The surface this nanobody covered was mostly helical: two stretches of a bacterial VRR-NUC domain-containing protein, presenting leucines, a tyrosine and an isoleucine among polar and charged side chains.

The target sequence was: MSVPIIPTEHQEQSLVIQYCNLRKIPIFHIPNGSYKSLTARIKSKKEGLKAGVPDLMIPVAKGNYHGLFIEMKRVKNSKVSVQQLKWIELLNKQGYKAIVCYGSSAAIKEIEEYIKEK

The nanobody started as: QWQLVESGGGLVQAGGSLRLSCTASGFTFSNYVSGWYRQTAGNEREWVAAILPEGRTLYADSVKGRFTISRDNAKNTVYLQMNSLKPEDTAVYYCAAEIRVGGSRFKFKTYWGQGTPVTVSS

Folding the sequences together gives this model.
Amino acid sequence: MSVPIIPTEHQEQSLVIQYCNLRKIPIFHIPNGSYKSLTARIKSKKEGLKAGVPDLMIPVAKGNYHGLFIEMKRVKNSKVSVQQLKWIELLNKQGYKAIVCYGSSAAIKEIEEYIKEK
Amino acid sequence: QWQLVESGGGLVQAGGSLRLSCTASGFTFSNYVSGWYRQTAGNEREWVAAILPEGRTLYADSVKGRFTISRDNAKNTVYLQMNSLKPEDTAVYYCAAEIRVGGSRFKFKTYWGQGTPVTVSS
């Protein structure tokens, strides 16, 4: 008998990357995490790392959108921060599609719907 | 060594059915995104269907309703049931899986089977 395992946010994001690579959909990860050491945190902020920026970007224009940004969340026990909401609002105002997806299945569905748009 | 071995291709009349199989060794299908592609001469490989680790399936519009992808975890095998076959389904069919490889900076790589030819005669 096995105990169900809820995937981590990292595992969910990895599945989305795997799917897009298999499907030949361009996608990249935007670093937005914090580092353990103070020195690394200072360096990354000086290099332009911004808290709350969505995790994934698909640089494919569709319809009126310039591209798709995805904030990845676990299926359970996850919250969207104020900084994340502010970035999502900004991106949508600028003509990108920016969305929150809870789990890889939701994200893959949204990507497929996005790619089908002309 | 990671390997994908396809079988089940052949010649079939239009309207007929075929079932393709793909057995993996060296890795477990249920941990990765996998699927089927097809290729006609002089063209790029065309995505046909995908199956996710949790079992969700996705299909290209051209095969939706006619093809079914499935996975038998006990046999470590992915299937493509192809019904209502048309001459334009004639192609070499490839099993594929997107595997994470590498160390501290993970890389993804698509692994391909050798292909199994399918010919649909009119």
């Amino acid at each position: 008998m096995s105990v169900p395992i809820i995937p981590t946010e990292h595992q969910e994001q990895s599945l989305v990357i795997q799917y897009c690579n298999l499907r030949k959909i361009p996608i990249f990860h935007i670093p937005n995490g914090s580092y353990k050491s103070l020195t690394a945190r200072i360096k990354s902020k000086k290099e332009g790392l911004k808290a709350g920026v969505p995790d994934l970007m698909i640089p494919v224009a569709k319809g009126n959108y310039h591209g798709l940004f995805i904030e990845m969340k676990r299926v359970k026990n996850s919250k969207v921060s104020v900084q994340q909401l502010k970035w999502i609002e900004l991106l949508n105002k600028q003509g990108y599609k920016a969305i929150v997806c809870y789990g890889s299945s939701a994200a893959i569905k949204e990507i497929e719907e996005y790619i089908k748009e002309k | 060594q990671w390997q994908l071995v396809e079988s089940g291709g052949g010649l079939v009349q239009a309207g007929g059915s075929l079932r393709l199989s793909c057995t993996a060794s060296g890795f477990t299908f249920s941990n990765y995104v996998s699927g089927w592609y097809r290729q006609t001469a002089g063209n790029e490989r065309e995505w046909v269907a995908a199956i996710l680790p949790e079992g969700r399936t996705l299909y290209a519009d051209s095969v939706k309703g006619r093809f079914t992808i499935s996975r038998d975890n006990a046999k470590n095998t992915v299937y493509l049931q192809m019904n209502s076959l048309k001459p334009e389904d004639t192609a070499v069919y490839y099993c594929a899986a997107e595997i994470r490889v590498g160390g501290s900076r993970f890389k993804f790589k698509t692994y391909w089977g050798q292909g199994t030819p399918v010919t649909v005669s009119s």

Residues are numbered sequentially along each chain, not by an antibody scheme. Every structure and outcome here came from computational prediction, and nothing was measured in an assay. Each trial was built on, and compared with, the best design so far, which I'll call the baseline.

We begin with Y32V/G35D/T110K. All three binder residues made only light contact: Y32 with target Q18, G35 with target L22, and T110 with target N21, L22 and K24. Predicted affinity was far lower. The variant could not be placed reliably, so any reason is an inference, but aspartate beside a leucine and lysine beside another lysine both looked costly.

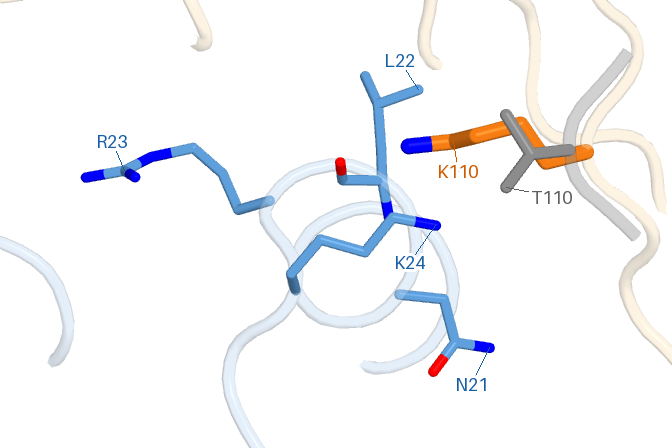
Binder T110K beside target N21, L22, R23 and K24, with the old side chain gray, the new one orange and target residues blue. Only one of the repeated predictions is pictured each time, with dashes for its possible hydrogen bonds; the description keeps to bonds found in a majority of the models.

The second trial was N31Q/S34R/F108R. In CDR1, N31 and S34 grazed target Q18 and L22 respectively, while F108 in CDR3 lay against target I17 and Q18. The modelled interface deteriorated sharply, leaving no dependable pose. Exchanging a packed ring for a flexible, charged chain may have contributed.

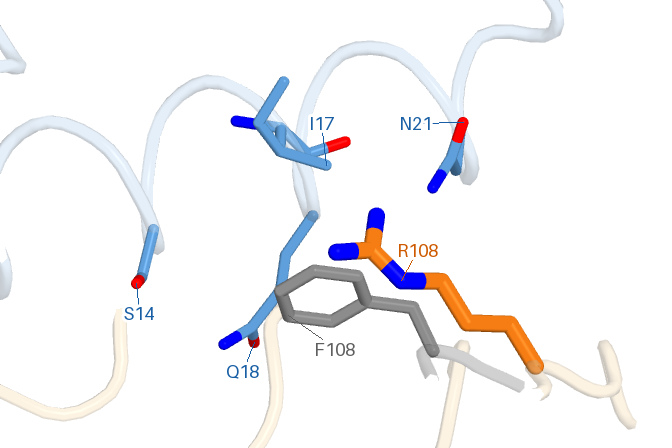
Binder F108R with target S14, I17, Q18 and N21.

Next came V33Y/R56W/E98R. Binder V33 rested on target Q18 and Y19, and R56 lay against target S105, hydrogen bonding to its backbone. Binder E98 contacted target Q18 and N21, with a hydrogen bond to the latter. This variant was expected to be a much weaker binder. Its placement was uncertain, and either added bulk or charge reversal could have been responsible.

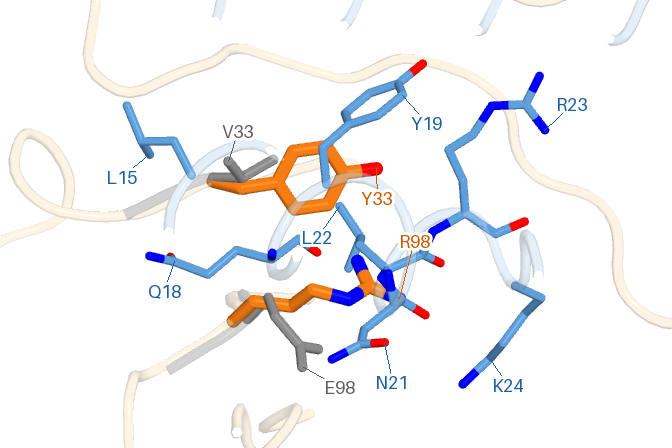
Binder E98R and V33Y with target residues including Q18, Y19, N21 and L22.

In E54Q/A96W/E98L, the same glutamate changed along with binder E54, which hydrogen bonded to target S105, and binder A96, which brushed target L22. Predicted affinity was lower. There was no trustworthy structure to help divide the blame.

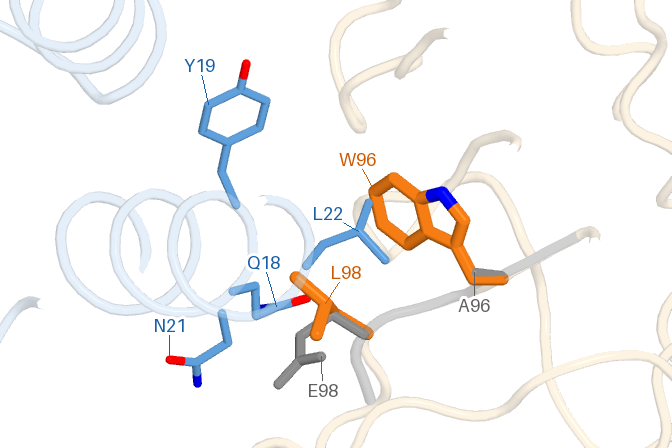
Binder E98L and A96W with target Q18, Y19, N21 and L22.

The fifth trial took E98L alone, putting a hydrocarbon side chain where a carboxylate had met target Q18 and N21. It was computed to be strongly unfavorable, with no clear pose. Those two target amides probably suited a polar partner, and leucine's side chain cannot hydrogen bond. Why the preceding triple mutation lost less remained unexplained.

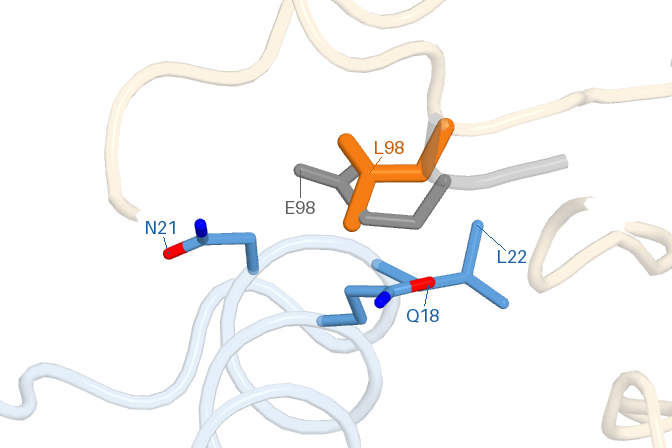
Binder E98L with target Q18, N21 and L22.

L52I/E98A/R100A reshaped binder L52, which sat against target I108, and trimmed E98 and R100, the hydrogen bond partners of target N21 and S14. The combination was expected to hurt. No new contacts could be read with confidence, though removing two polar links was a plausible cost.

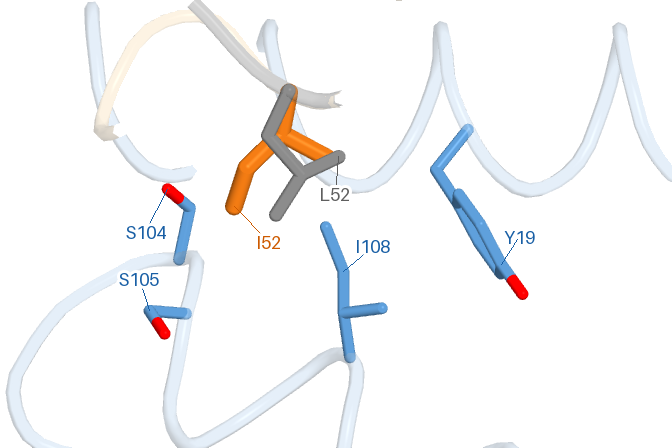
Binder L52I with target Y19, S104, S105 and I108.

With N31H/E98Y/T110N, the glutamate facing target N21 became aromatic, and the binder's light contacts near target Q18 and K24 changed too. Predicted affinity fell steeply, and the binding geometry was unresolved. Tyrosine can hydrogen bond, but perhaps could not stand in for glutamate's shape and charge.

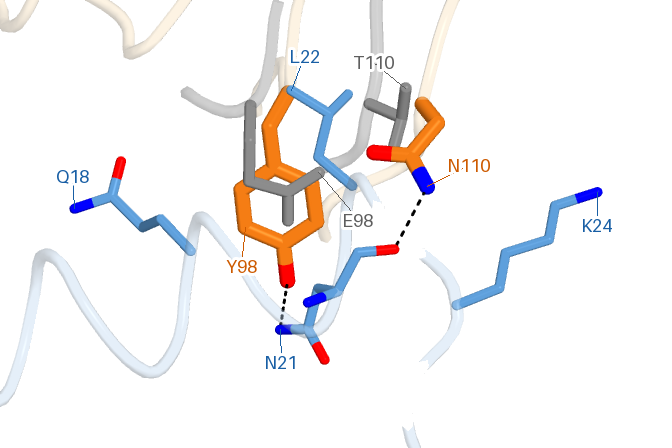
Binder E98Y and T110N with target Q18, N21, L22 and K24.

The eighth trial, P53I/R56N/E98H, replaced the binder's proline on target L15, its arginine on target S105 and its glutamate on target N21. The result was expected to bind much more weakly, and had no reliable pose. Losing proline may have loosened CDR2, although every variant lacking E98 had fared poorly.

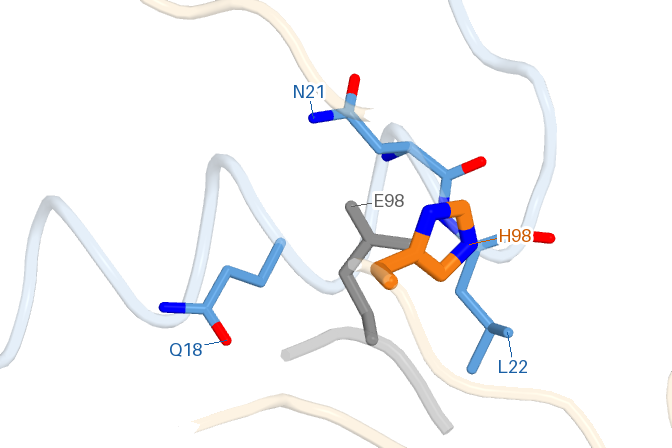
Binder E98H with target Q18, N21 and L22.

L52F/R56Y/F108V put rings at the binder positions touching target I108 and S105, and removed the ring against target I17 and Q18. The modelled interface deteriorated badly. With no settled pose, crowding in CDR2 and lost packing in CDR3 were both only possibilities.

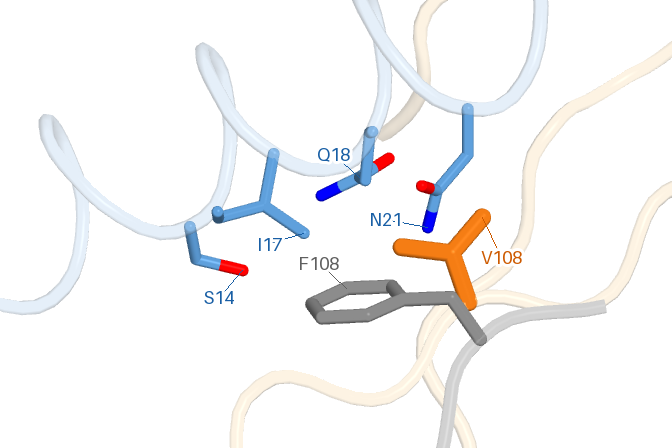
Binder F108V with target S14, I17, Q18 and N21.

The tenth trial was Y32S/L58Y/F108Y. Binder Y32 skimmed target Q18, L58 lay against target Y19 and I108, and F108 covered target I17 and Q18. Predicted affinity was higher, and all three mutations entered the baseline. S32 made no consistent contact, Y58 kept both of leucine's partners, and Y108 stayed on target Q18 while hydrogen bonding to target S14. Elsewhere, binder V33 eased off target Y19, L52 eased off target I108, and R56 lost its bond to the target S105 backbone. A broader ring at 58 or the added hydroxyl at 108 may have outweighed those losses, but neither was tested alone.

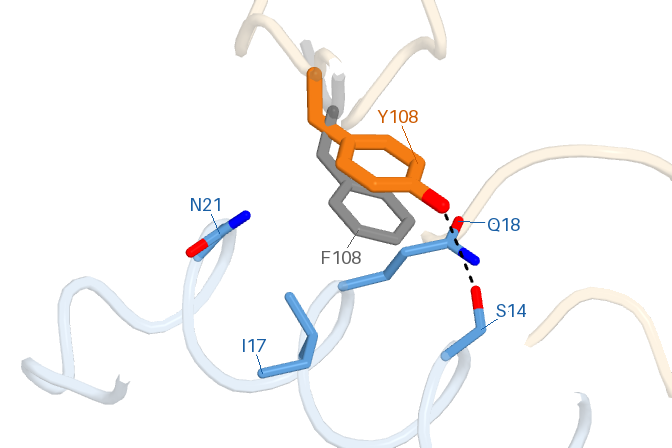
Binder F108Y with target S14, I17, Q18 and N21.

G35N then added a side chain where the binder's glycine just reached target L22. It was computed to be highly unfavorable, and no convincing complex emerged. As with aspartate earlier, there may have been little room for a polar group so near the leucine.

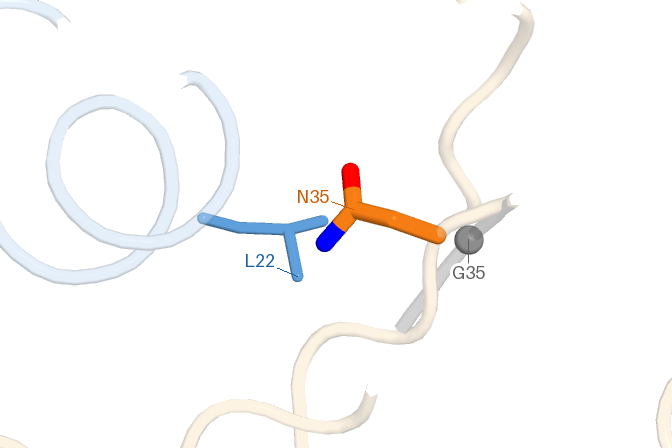
Binder G35N with target L22.

A97W enlarged a CDR3 alanine that also lay at the fringe of target L22. This was expected to hurt greatly. The pose was uncertain, but tryptophan could have obstructed the target helix or disturbed the base of the binder's loop.

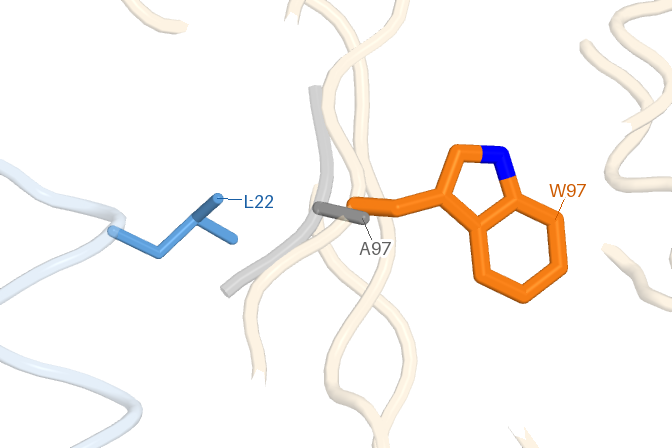
Binder A97W with target L22.

E54D shortened a CDR2 side chain by one methylene while keeping its charge. In this baseline, E54 only grazed target L15. The variant was expected to be a much stronger binder, and became the new baseline. D54 still only grazed that leucine, while binder R56 lost its packing against target S105 and binder Y108 lost its hydrogen bond to target S14. These contacts did not explain the gain, though they suggested that the S14 bond was dispensable.

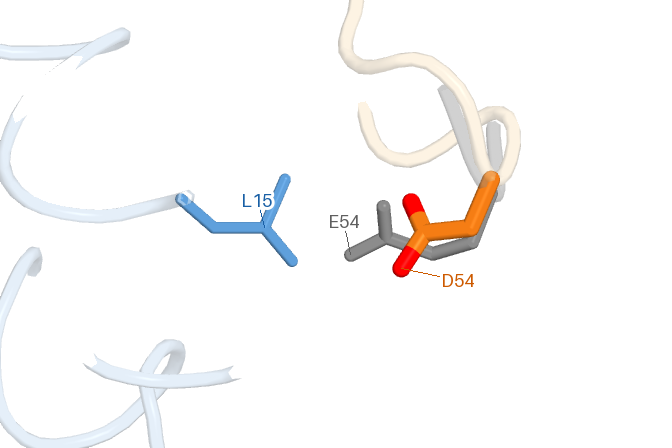
Binder E54D with target L15.

Y58E put an acid in place of the binder ring lying against target Y19 and I108. Predicted affinity was much lower. E58 held on to target Y19 but no longer packed against I108. Binder V33 gained contacts with target Q18 and Y19, and L52 with target I108, but hydrogen bonds from binder Y37, R56 and T110 to target R23, S104 and K24, respectively, disappeared. A carboxylate was probably a poor cover for this hydrophobic patch, particularly with target E112 nearby.

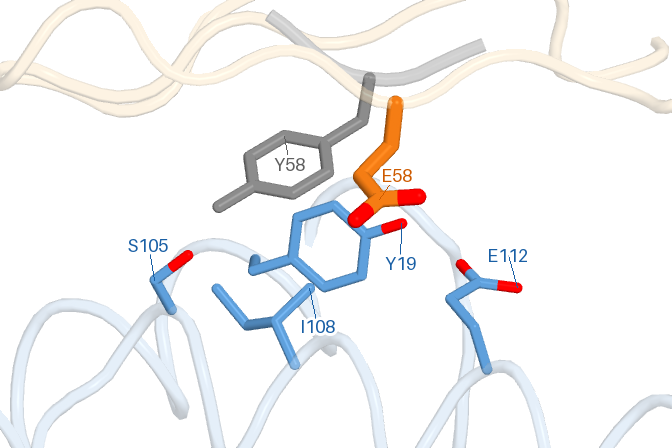
Binder Y58E with target Y19, S105, I108 and E112.

A50F/L52N/Y58F changed three CDR2 residues around that patch. A50 rested on target Y19, while L52 lightly touched, and Y58 packed against, target Y19 and I108. The modelled interface deteriorated markedly. F50 reached target Y19, L22 and R23, F58 kept tyrosine's partners, and N52 made only glancing contacts. Some contacts returned elsewhere, including binder E98's hydrogen bond to target N21, but binder Y37 lost its bond to the target R23 backbone. The bulky F50 may have shifted the helix, though its effect was not isolated.

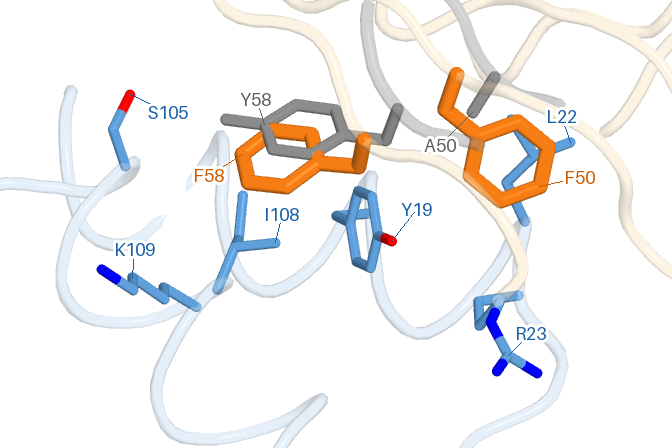
Binder Y58F and A50F with target residues including Y19, L22, R23 and I108.

In V33A/L52N/A97I, the binder's valine against target Q18 and L22 shrank, its leucine skirting target Y19 and I108 turned polar, and its alanine near target L22 grew. Together they were computed to be very unfavorable. No pose was dependable, but lost packing and new crowding around target L22 would both fit.

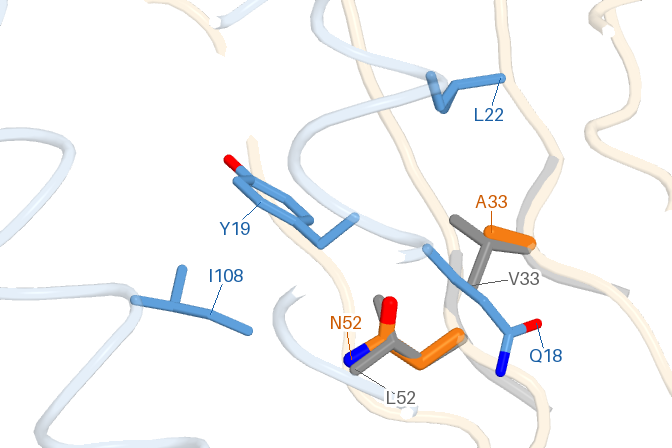
Binder V33A and L52N with target Q18, Y19, L22 and I108.

The best design of the series therefore carried Y32S/E54D/L58Y/F108Y. Its predicted affinity was far higher than the starting design's, and its interface was modelled with moderate confidence.

Its sequence was: QWQLVESGGGLVQAGGSLRLSCTASGFTFSNSVSGWYRQTAGNEREWVAAILPDGRTYYADSVKGRFTISRDNAKNTVYLQMNSLKPEDTAVYYCAAEIRVGGSRFKYKTYWGQGTPVTVSS

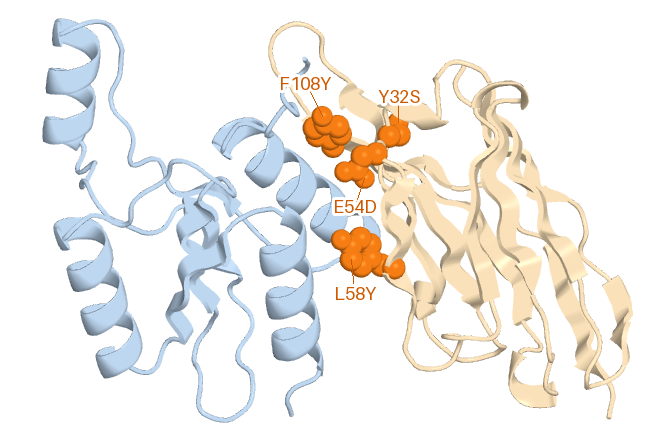
The whole final complex, with the target pale blue, the binder pale orange and side chains that differ from the start as orange spheres.

So what did this target want? The predictions favored a large, uncharged side chain at binder position 58 over target Y19 and I108, and an aromatic ring at binder 108 against target Q18. Tyrosine filled both roles in the best design, having arrived together with S32. Aspartate over glutamate at 54 was the only gain traced to a single mutation.

Around them, the favored binder kept V33 on target Q18 and L22, A50 on target Y19, P53 on target L15, and E98 on target N21 and L22. R56 hydrogen bonded to target S104 and S105, and T110 to target K24. The framework took part too, at positions never varied: Y37 bonded to the backbone of target L22 and R23, W47 lay against target R23, and D61 formed a salt bridge with target K116, despite the like charge of binder K64 nearby.

The predictions argued against replacing E98, putting an acid at 58, or enlarging G35 and A97, and more tentatively A50. They favored leaving room for the helix around target L22, with small binder residues beside it and rings packing farther out.